# Mutating a minibinder against a Phyllobacteriaceae phasin

The target was a TIGR01841 family phasin from Phyllobacteriaceae.

Target sequence: MMQSFEDTNKLGKEYMDSGLTSAAALSKGFQAIAVETTEFSKKSFETATAAVEKLVAAKSLDTAIEVQSDYAKQAYEAFVAEATKLSDLYADLVKDAYKPFESVVSKTV

Starting binder: SLPPGSPGWNRYLRNLRRFLRRLRKLKEIAINEGLNTIDEIRVIIARIEAARDGDGVEEVAELIEAVAARMRERRARIRELIREIAAD

Co-folded model of the target and the binder:
């Protein structure tokens, strides 16, 4: 009775500690994503603002089309790079969130 | 055609300048809300670490849910502002 109660309590504590460690890892991973997306947003608005300022200064339709084409290329390349960074951050987040449970899950099989 | 100085060209420039003002405003809002999210996640991390040393697990779960709800509201607000700008 006492031995069975202690084993249940010990497993419950290990699960709680793993859950808190996983929640911390999730929170740190989401913080990294929030930092990256905020920085990307800042750069994206600065690039878009510069493009619009060039459009306001444009003296011809041909110049305006060139400005829009250059911006579209820059925006596409930046978006692809950002998607890659975010994919890596999400992969790290999932791995780090599961890692604390690896030992606990093995023992309960 | 649309020569510089024409009514059509002047309307185009006014629309661009209006768009520029809206874009700057959206940037300020988006950056500030991003910084608020980073701060709230820092608080969550501190609460989780404190809970590992003692009680408070339920308070951590409640904080995470409250922060998640605020993050959803921020994203919805940003999406709406973007739609308004794109509609122009």
């Amino acid at each position: 009775m006492m031995q069975s109660f202690e084993d249940t309590n010990k497993l419950g504590k290990e699960y709680m500690d793993s859950g808190l460690t996983s929640a911390a890892a999730l929170s740190k991973g989401f913080q990294a994503i929030a930092v990256e997306t905020t920085e990307f947003s800042k750069k994206s608005f600065e690039t878009a603002t510069a493009a619009v300022e060039k459009l306001v200064a444009a003296k011809s339709l041909d110049t305006a089309i060139e400005v829009q084409s250059d911006y579209a290329k820059q925006a596409y390349e930046a978006f692809v790079a950002e998607a890659t960074k975010l994919s890596d951050l999400y992969a790290d987040l999932v791995k780090d969130a599961y890692k604390p449970f690896e030992s606990v899950v093995s023992k309960t099989v | 055609s649309l020569p510089p100085g024409s009514p059509g060209w002047n309307r185009y420039l006014r629309n661009l300048r209006r768009f520029l003002r809206r874009l700057r405003k959206l940037k300020e809002i988006a950056i500030n809300e991003g910084l608020n999210t980073i701060d709230e996640i820092r608080v969550i991390i501190a609460r989780i670490e404190a809970a590992r040393d003692g009680d408070g697990v339920e308070e951590v779960a409640e904080l995470i849910e409250a922060v998640a709800a605020r993050m959803r509201e921020r994203r919805a607000r940003i999406r709406e502002l973007i739609r308004e700008i794109a509609a122009d």

Every structure and binding outcome described here came from computation, with no experimental measurement behind it.

## Trial 1: A61V

Binder A61, on helix 2, had no consistent contact with the target. With valine there, predicted binding was about the same, so the starting design remained the baseline. Valine did not engage the target either, and nearby binder V57 lost contact with target M16 and L20 at no apparent cost.

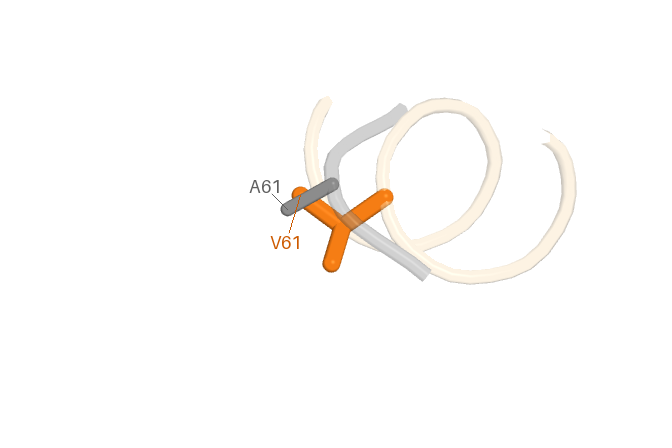
Binder A61V, with the old side chain gray and the new one orange; target residues, blue in close-ups, are too distant to appear here. Here and below, any dashes link polar atoms that lie close in one sampled model; the text goes by what most predictions agree on, which may be fewer bonds.

## Trial 2: R52S

On binder helix 1, R52 lay against target L20 and hydrogen-bonded to target T21. Serine made predicted binding weaker and was dropped. The variant could not be placed reliably, but serine was probably too short to stand in for arginine's long stem and polar tip.

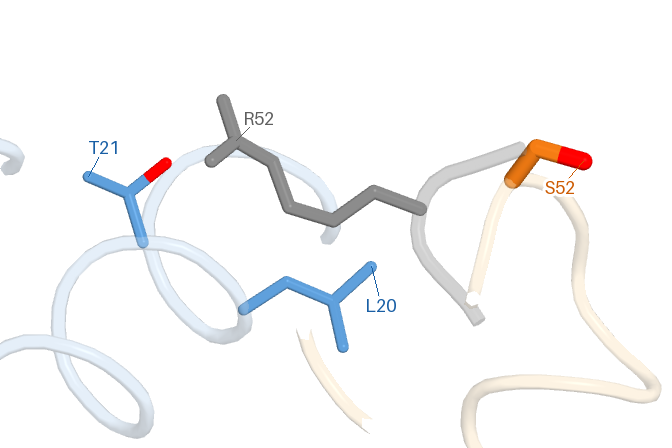
Binder R52S beside target L20 and T21.

## Trial 3: R52L

The same arginine, next to target L20 and T21, became leucine. Predicted binding was weaker than the baseline's, and arginine stayed. No dependable binding arrangement emerged. Since both a small polar residue and a hydrophobic one fell short, the site may need reach and hydrogen bonding together.

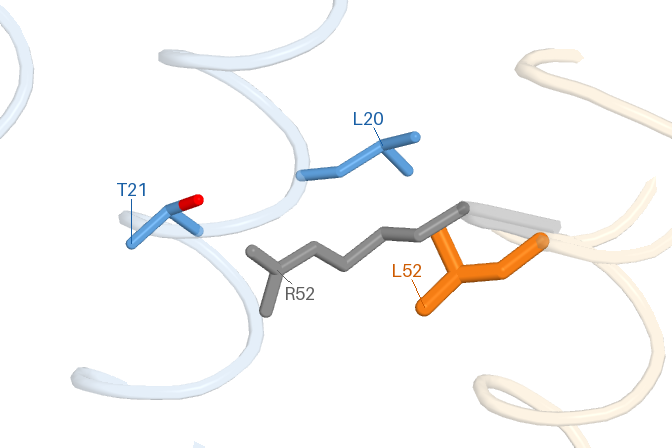
Binder R52L, overlaid on the baseline pose, with target L20 and T21.

## Trial 4: L20Y

The binder's own L20, on helix 1, rested against target T49 and V52. Tyrosine gave weaker predicted binding and was not kept. Its contacts were uncertain, though a bulky ring may have crowded a spot that suited leucine.

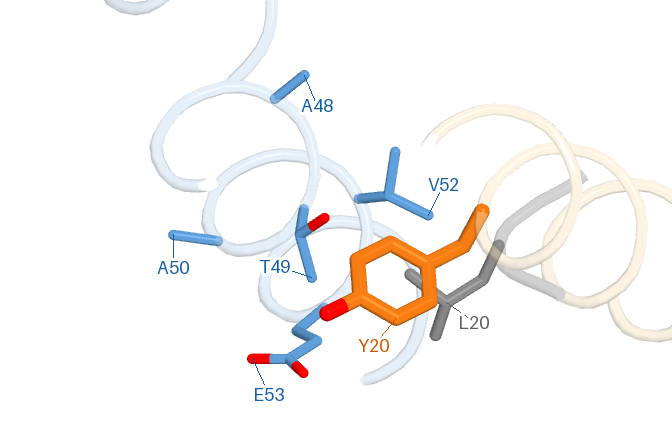
Binder L20Y, overlaid on the baseline pose, among target A48, T49, A50, V52 and E53.

## Trial 5: L13K

Early in helix 1, binder L13 touched target V56. Predicted binding became stronger with lysine, making this the new baseline.

K13 still touched V56 and also hydrogen-bonded to the backbone of target L55, V56 and A58, where a helix gave way to a loop. Backbone carbonyls at a helix's C-terminal end often lack partners, so lysine's positive tip probably helped by capping them. Elsewhere, binder W9 gained contact with target S60, and binder I45 with target Q31. Binder I31 lost target T38 and S41, and binder I38 lost its packing against Q31.

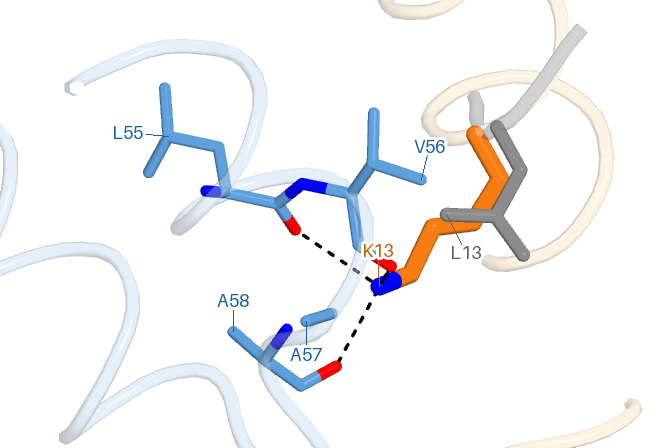
Binder L13K with target L55, V56, A57 and A58.

## Trial 6: K13V, L16I and K27E

Binder K13 capped the target helix, binder L16 touched target L55 and V56, and binder K27 lay against target F45 while forming a salt bridge with target E46. The triple mutation left predicted binding far weaker and was discarded.

The modelled complex was unreliable. Valine's side chain cannot donate hydrogen bonds, and glutamate could repel E46, but the trial did not separate these effects from that of L16I.

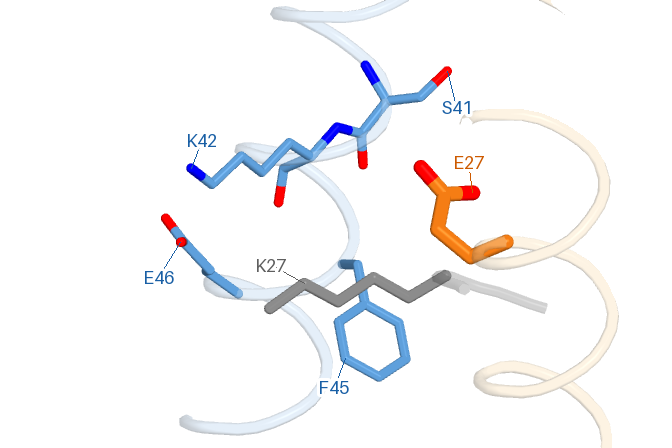
Binder K27E near target S41, K42, F45 and E46.

## Trial 7: A68K

Binder A68, on helix 2, made no lasting target contact. Predicted binding was far weaker with lysine, so alanine stayed. The variant had no trustworthy placement, and the contacts did not explain the loss. A long, charged residue might have disturbed the binder's own fold.

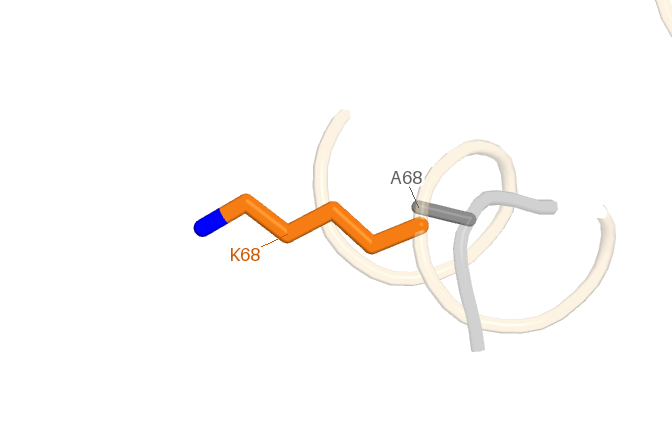
Binder A68K, overlaid on the baseline pose, with no target residue close enough to draw.

## Trial 8: R24N, I31Q and R52V

In the baseline, binder R24 formed a salt bridge with target E53, binder I31 touched target K42, and binder R52 touched target L20. Together the mutations made predicted binding far weaker, and none was kept. New contacts could not be assigned with confidence. Losing the charge pair could have contributed, as could replacing R52, which had already proved costly twice.

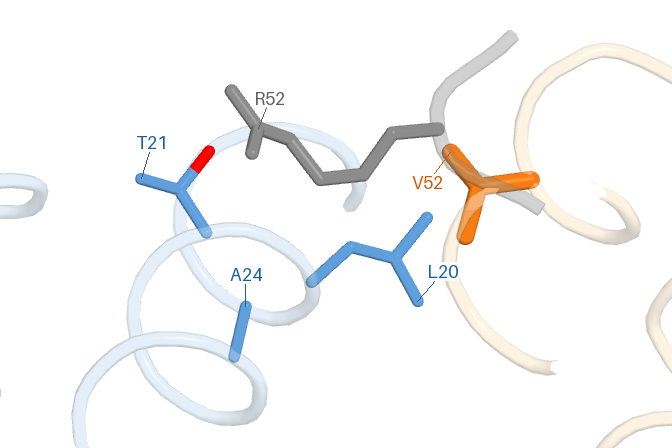
Binder R52V, overlaid on the baseline pose, with target L20, T21 and A24.

## Trial 9: M71R

Binder M71 sat on helix 2 without a regular target partner. Arginine produced stronger predicted binding and joined the baseline. It had no regular partner either, so direct contacts left the gain unexplained.

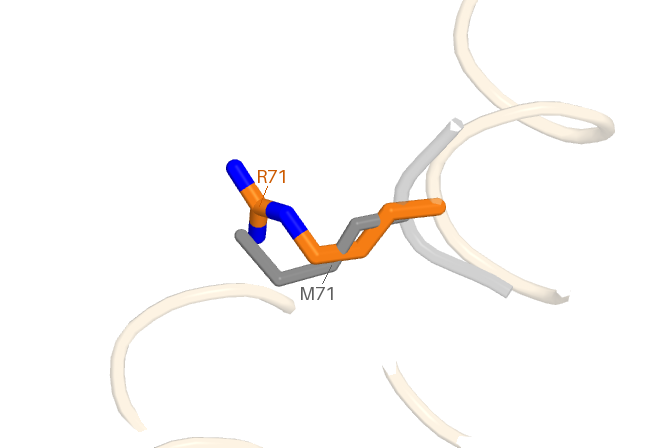
Binder M71R, with no target residue in drawing range.

## Trial 10: L26Y, I31V and I41F

Along helix 1, binder L26 touched target F45, binder I31 touched target K42, and binder I41 met target S27, F30 and Q31. Predicted binding came out stronger, and all three mutations were carried forward.

Each new residue kept the same partners, while packing appeared between binder K27 and target E46, binder I38 and target Q31, and binder I48 and target L20. The new rings may have suited the target's phenylalanines, although this trial could not credit any one mutation.

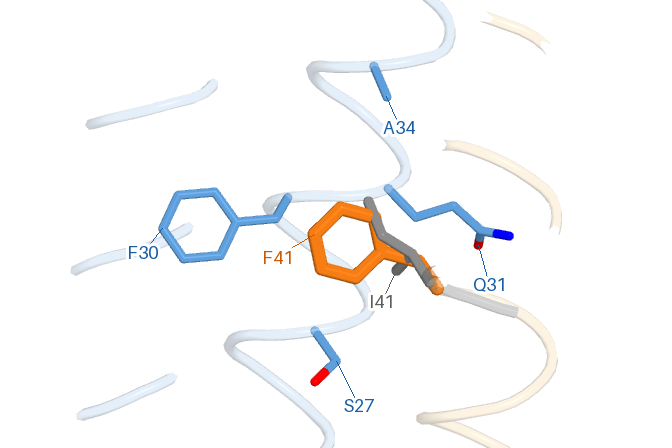
Binder I41F with target S27, F30, Q31 and A34.

## Trial 11: P3H, F41I and D55A

Binder P3 and D55 were loop residues without steady target contacts, while binder F41 met target S27, F30 and Q31. Predicted binding hardly changed, and the baseline stood. The restored isoleucine reached the same partners, though binder I38 lost its packing against Q31. This suggested that a ring at position 41 was not essential.

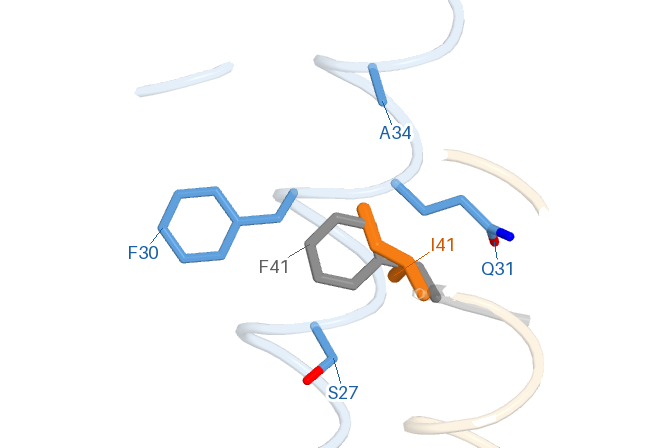
Binder F41I with target S27, F30, Q31 and A34.

## Trial 12: A66E

On helix 2, binder A66 had no persistent target contact. Glutamate left predicted binding about the same and was not adopted. It found no target partner, which probably made the added charge unimportant.

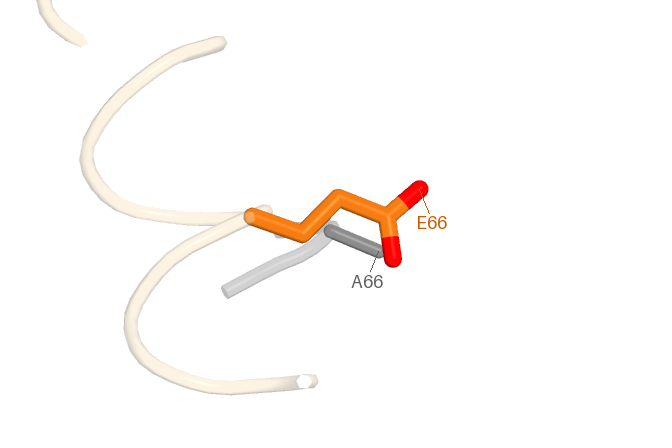
Binder A66E, with no target residue near enough to show.

## Trial 13: V43A

Binder V43 belonged to helix 1 but did not consistently touch the target. Predicted binding was essentially unchanged with alanine, and valine was retained. Alanine also stayed out of contact. A baseline salt bridge between binder R52 and target D17 disappeared, suggesting that this pair was dispensable.

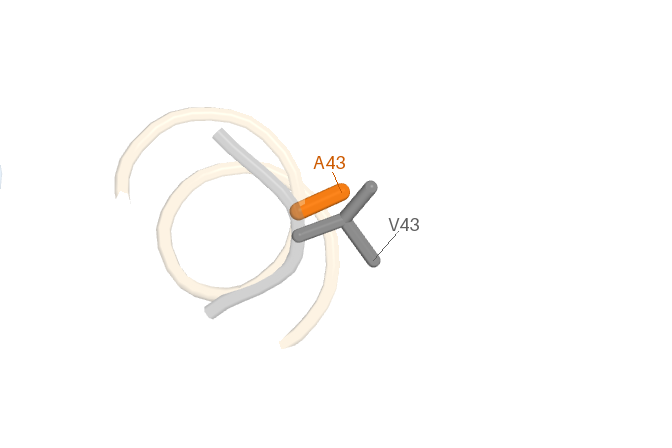
Binder V43A, with no target residue within drawing distance.

## Trial 14: K27L

Binder K27 lay against target F45 and E46 and paired with the charge of E46. Leucine made predicted binding far weaker, so lysine stayed.

Leucine preserved the F45 contact but could not form the salt bridge, the likeliest cause of the drop. Binder K13 also lost its hydrogen bond to target L55, binder L20 its contact with target E53, and binder R52 its bridge to target D17. A new contact between binder T37 and target A34 did not compensate.

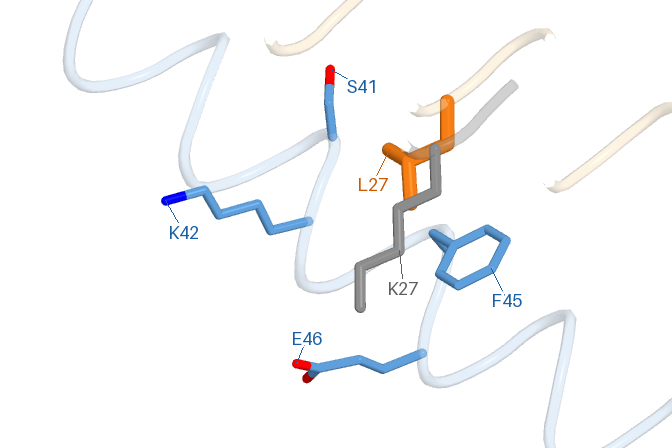
Binder K27L near target S41, K42, F45 and E46.

## Trial 15: L16A, F41Y and R42Y

Binder L16 touched target L55 and V56, binder F41 met target S27, F30 and Q31, and binder R42 only grazed Q31. The combination left predicted binding roughly level and was not carried forward.

Binder A16 just brushed target V52 and V56, both tyrosines kept their predecessors' contacts, and binder K13 lost its bond to L55. Full packing at position 16 appeared optional, unless the other mutations offset its loss.

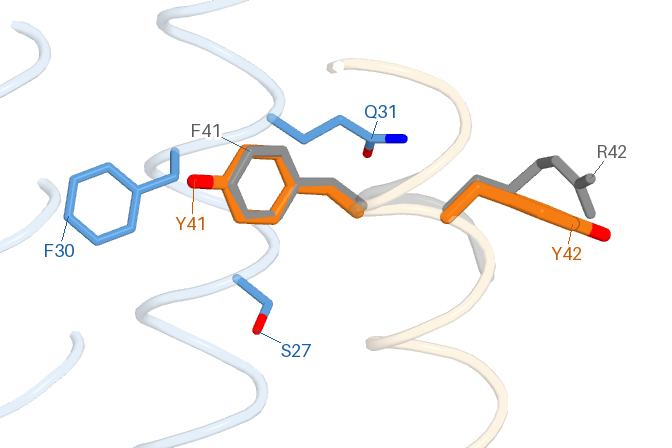
Binder F41Y and R42Y with target S27, F30 and Q31.

## Trial 16: P3H, F19L, L35R and E40D

On helix 1, binder F19 touched target V52 and binder L35 skimmed target T38. Binder E40 and loop residue P3 had no stable target partners. Stronger predicted binding made this variant the baseline.

Binder L19 kept the V52 contact, while H3, R35 and D40 had no steady contacts. Binder L16 now also reached V52, and binder R52 lost its bridge to target D17. The smaller L19 may have let its neighbor settle closer, but no mutation was tested alone.

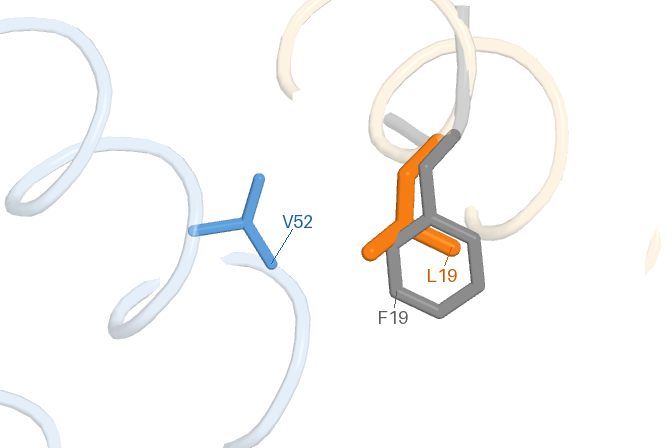
Binder F19L beside target V52.

## Trial 17: L23A, F41M and I48V

Binder L23 touched target F45, A48 and V52; binder F41 met target S27, F30 and Q31; and binder I48 covered target L20, A23 and A24. Predicted binding turned weaker, and the baseline was retained.

Methionine kept the same partners, but binder A23 reached only target F45 and binder V48 only target L20. Binder W9 lost target S60, and binder K13 lost its bonds to target L55 and V56. Binder P4 picked up target K59, and binder L20 and R24 picked up F45. Thinner packing at the two shortened side chains was a plausible cause of the decline.

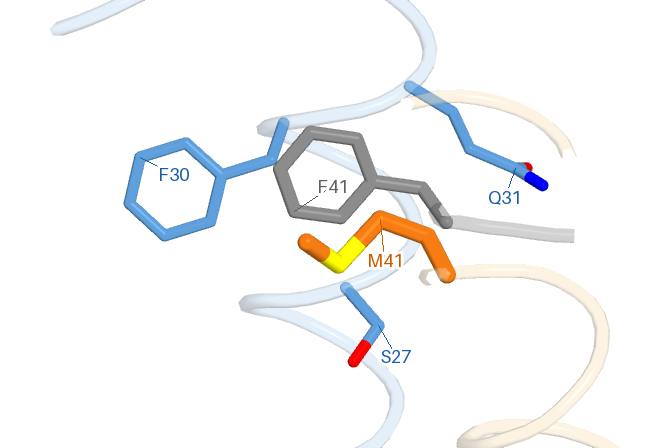
Binder F41M with target S27, F30 and Q31.

## The final design and what the predictions favored

The best design came from trial 16 and carried L13K, M71R, L26Y, I31V, I41F, P3H, F19L, L35R and E40D. Its interface was modelled with confidence, and its predicted binding was far stronger than the starting design's.

Final binder: SLHPGSPGWNRYKRNLRRLLRRLRKYKEIAVNEGRNTIDDFRVIIARIEAARDGDGVEEVAELIEAVAARRRERRARIRELIREIAAD

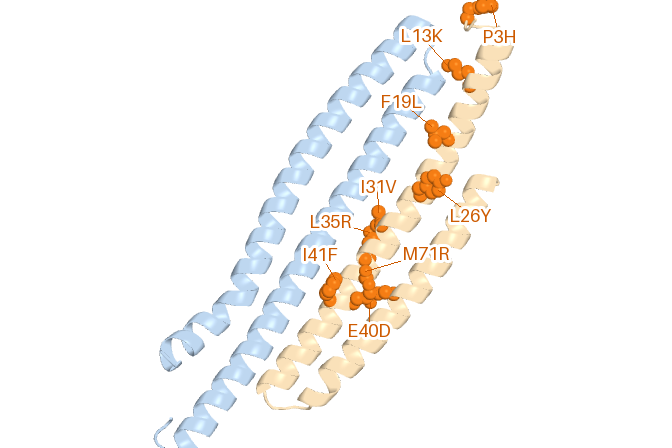
The final complex, with the target pale blue, the binder pale orange and side chains that differ from the start as orange spheres.

The predictions favored a long binder helix with a hydrophobic stripe along the target. Binder L16, L19, L20 and L23 gathered around target V52, and binder Y26 met target F45. Binder I38, F41, I45 and I48 covered the target from L20 to V35, with position 41 appearing to accept isoleucine, phenylalanine or tyrosine.

They also favored long, positive side chains beside that stripe: binder K13 at the end of the target helix, K27 against target E46, and R52 against target L20 and T21. Salt bridges from binder R24 to target E53 and binder E49 to target K28 were present but never tested alone.

The mutations to avoid were those replacing binder K27 or R52, putting tyrosine at binder position 20 or lysine at 68, and, less certainly, shortening binder L23 and I48.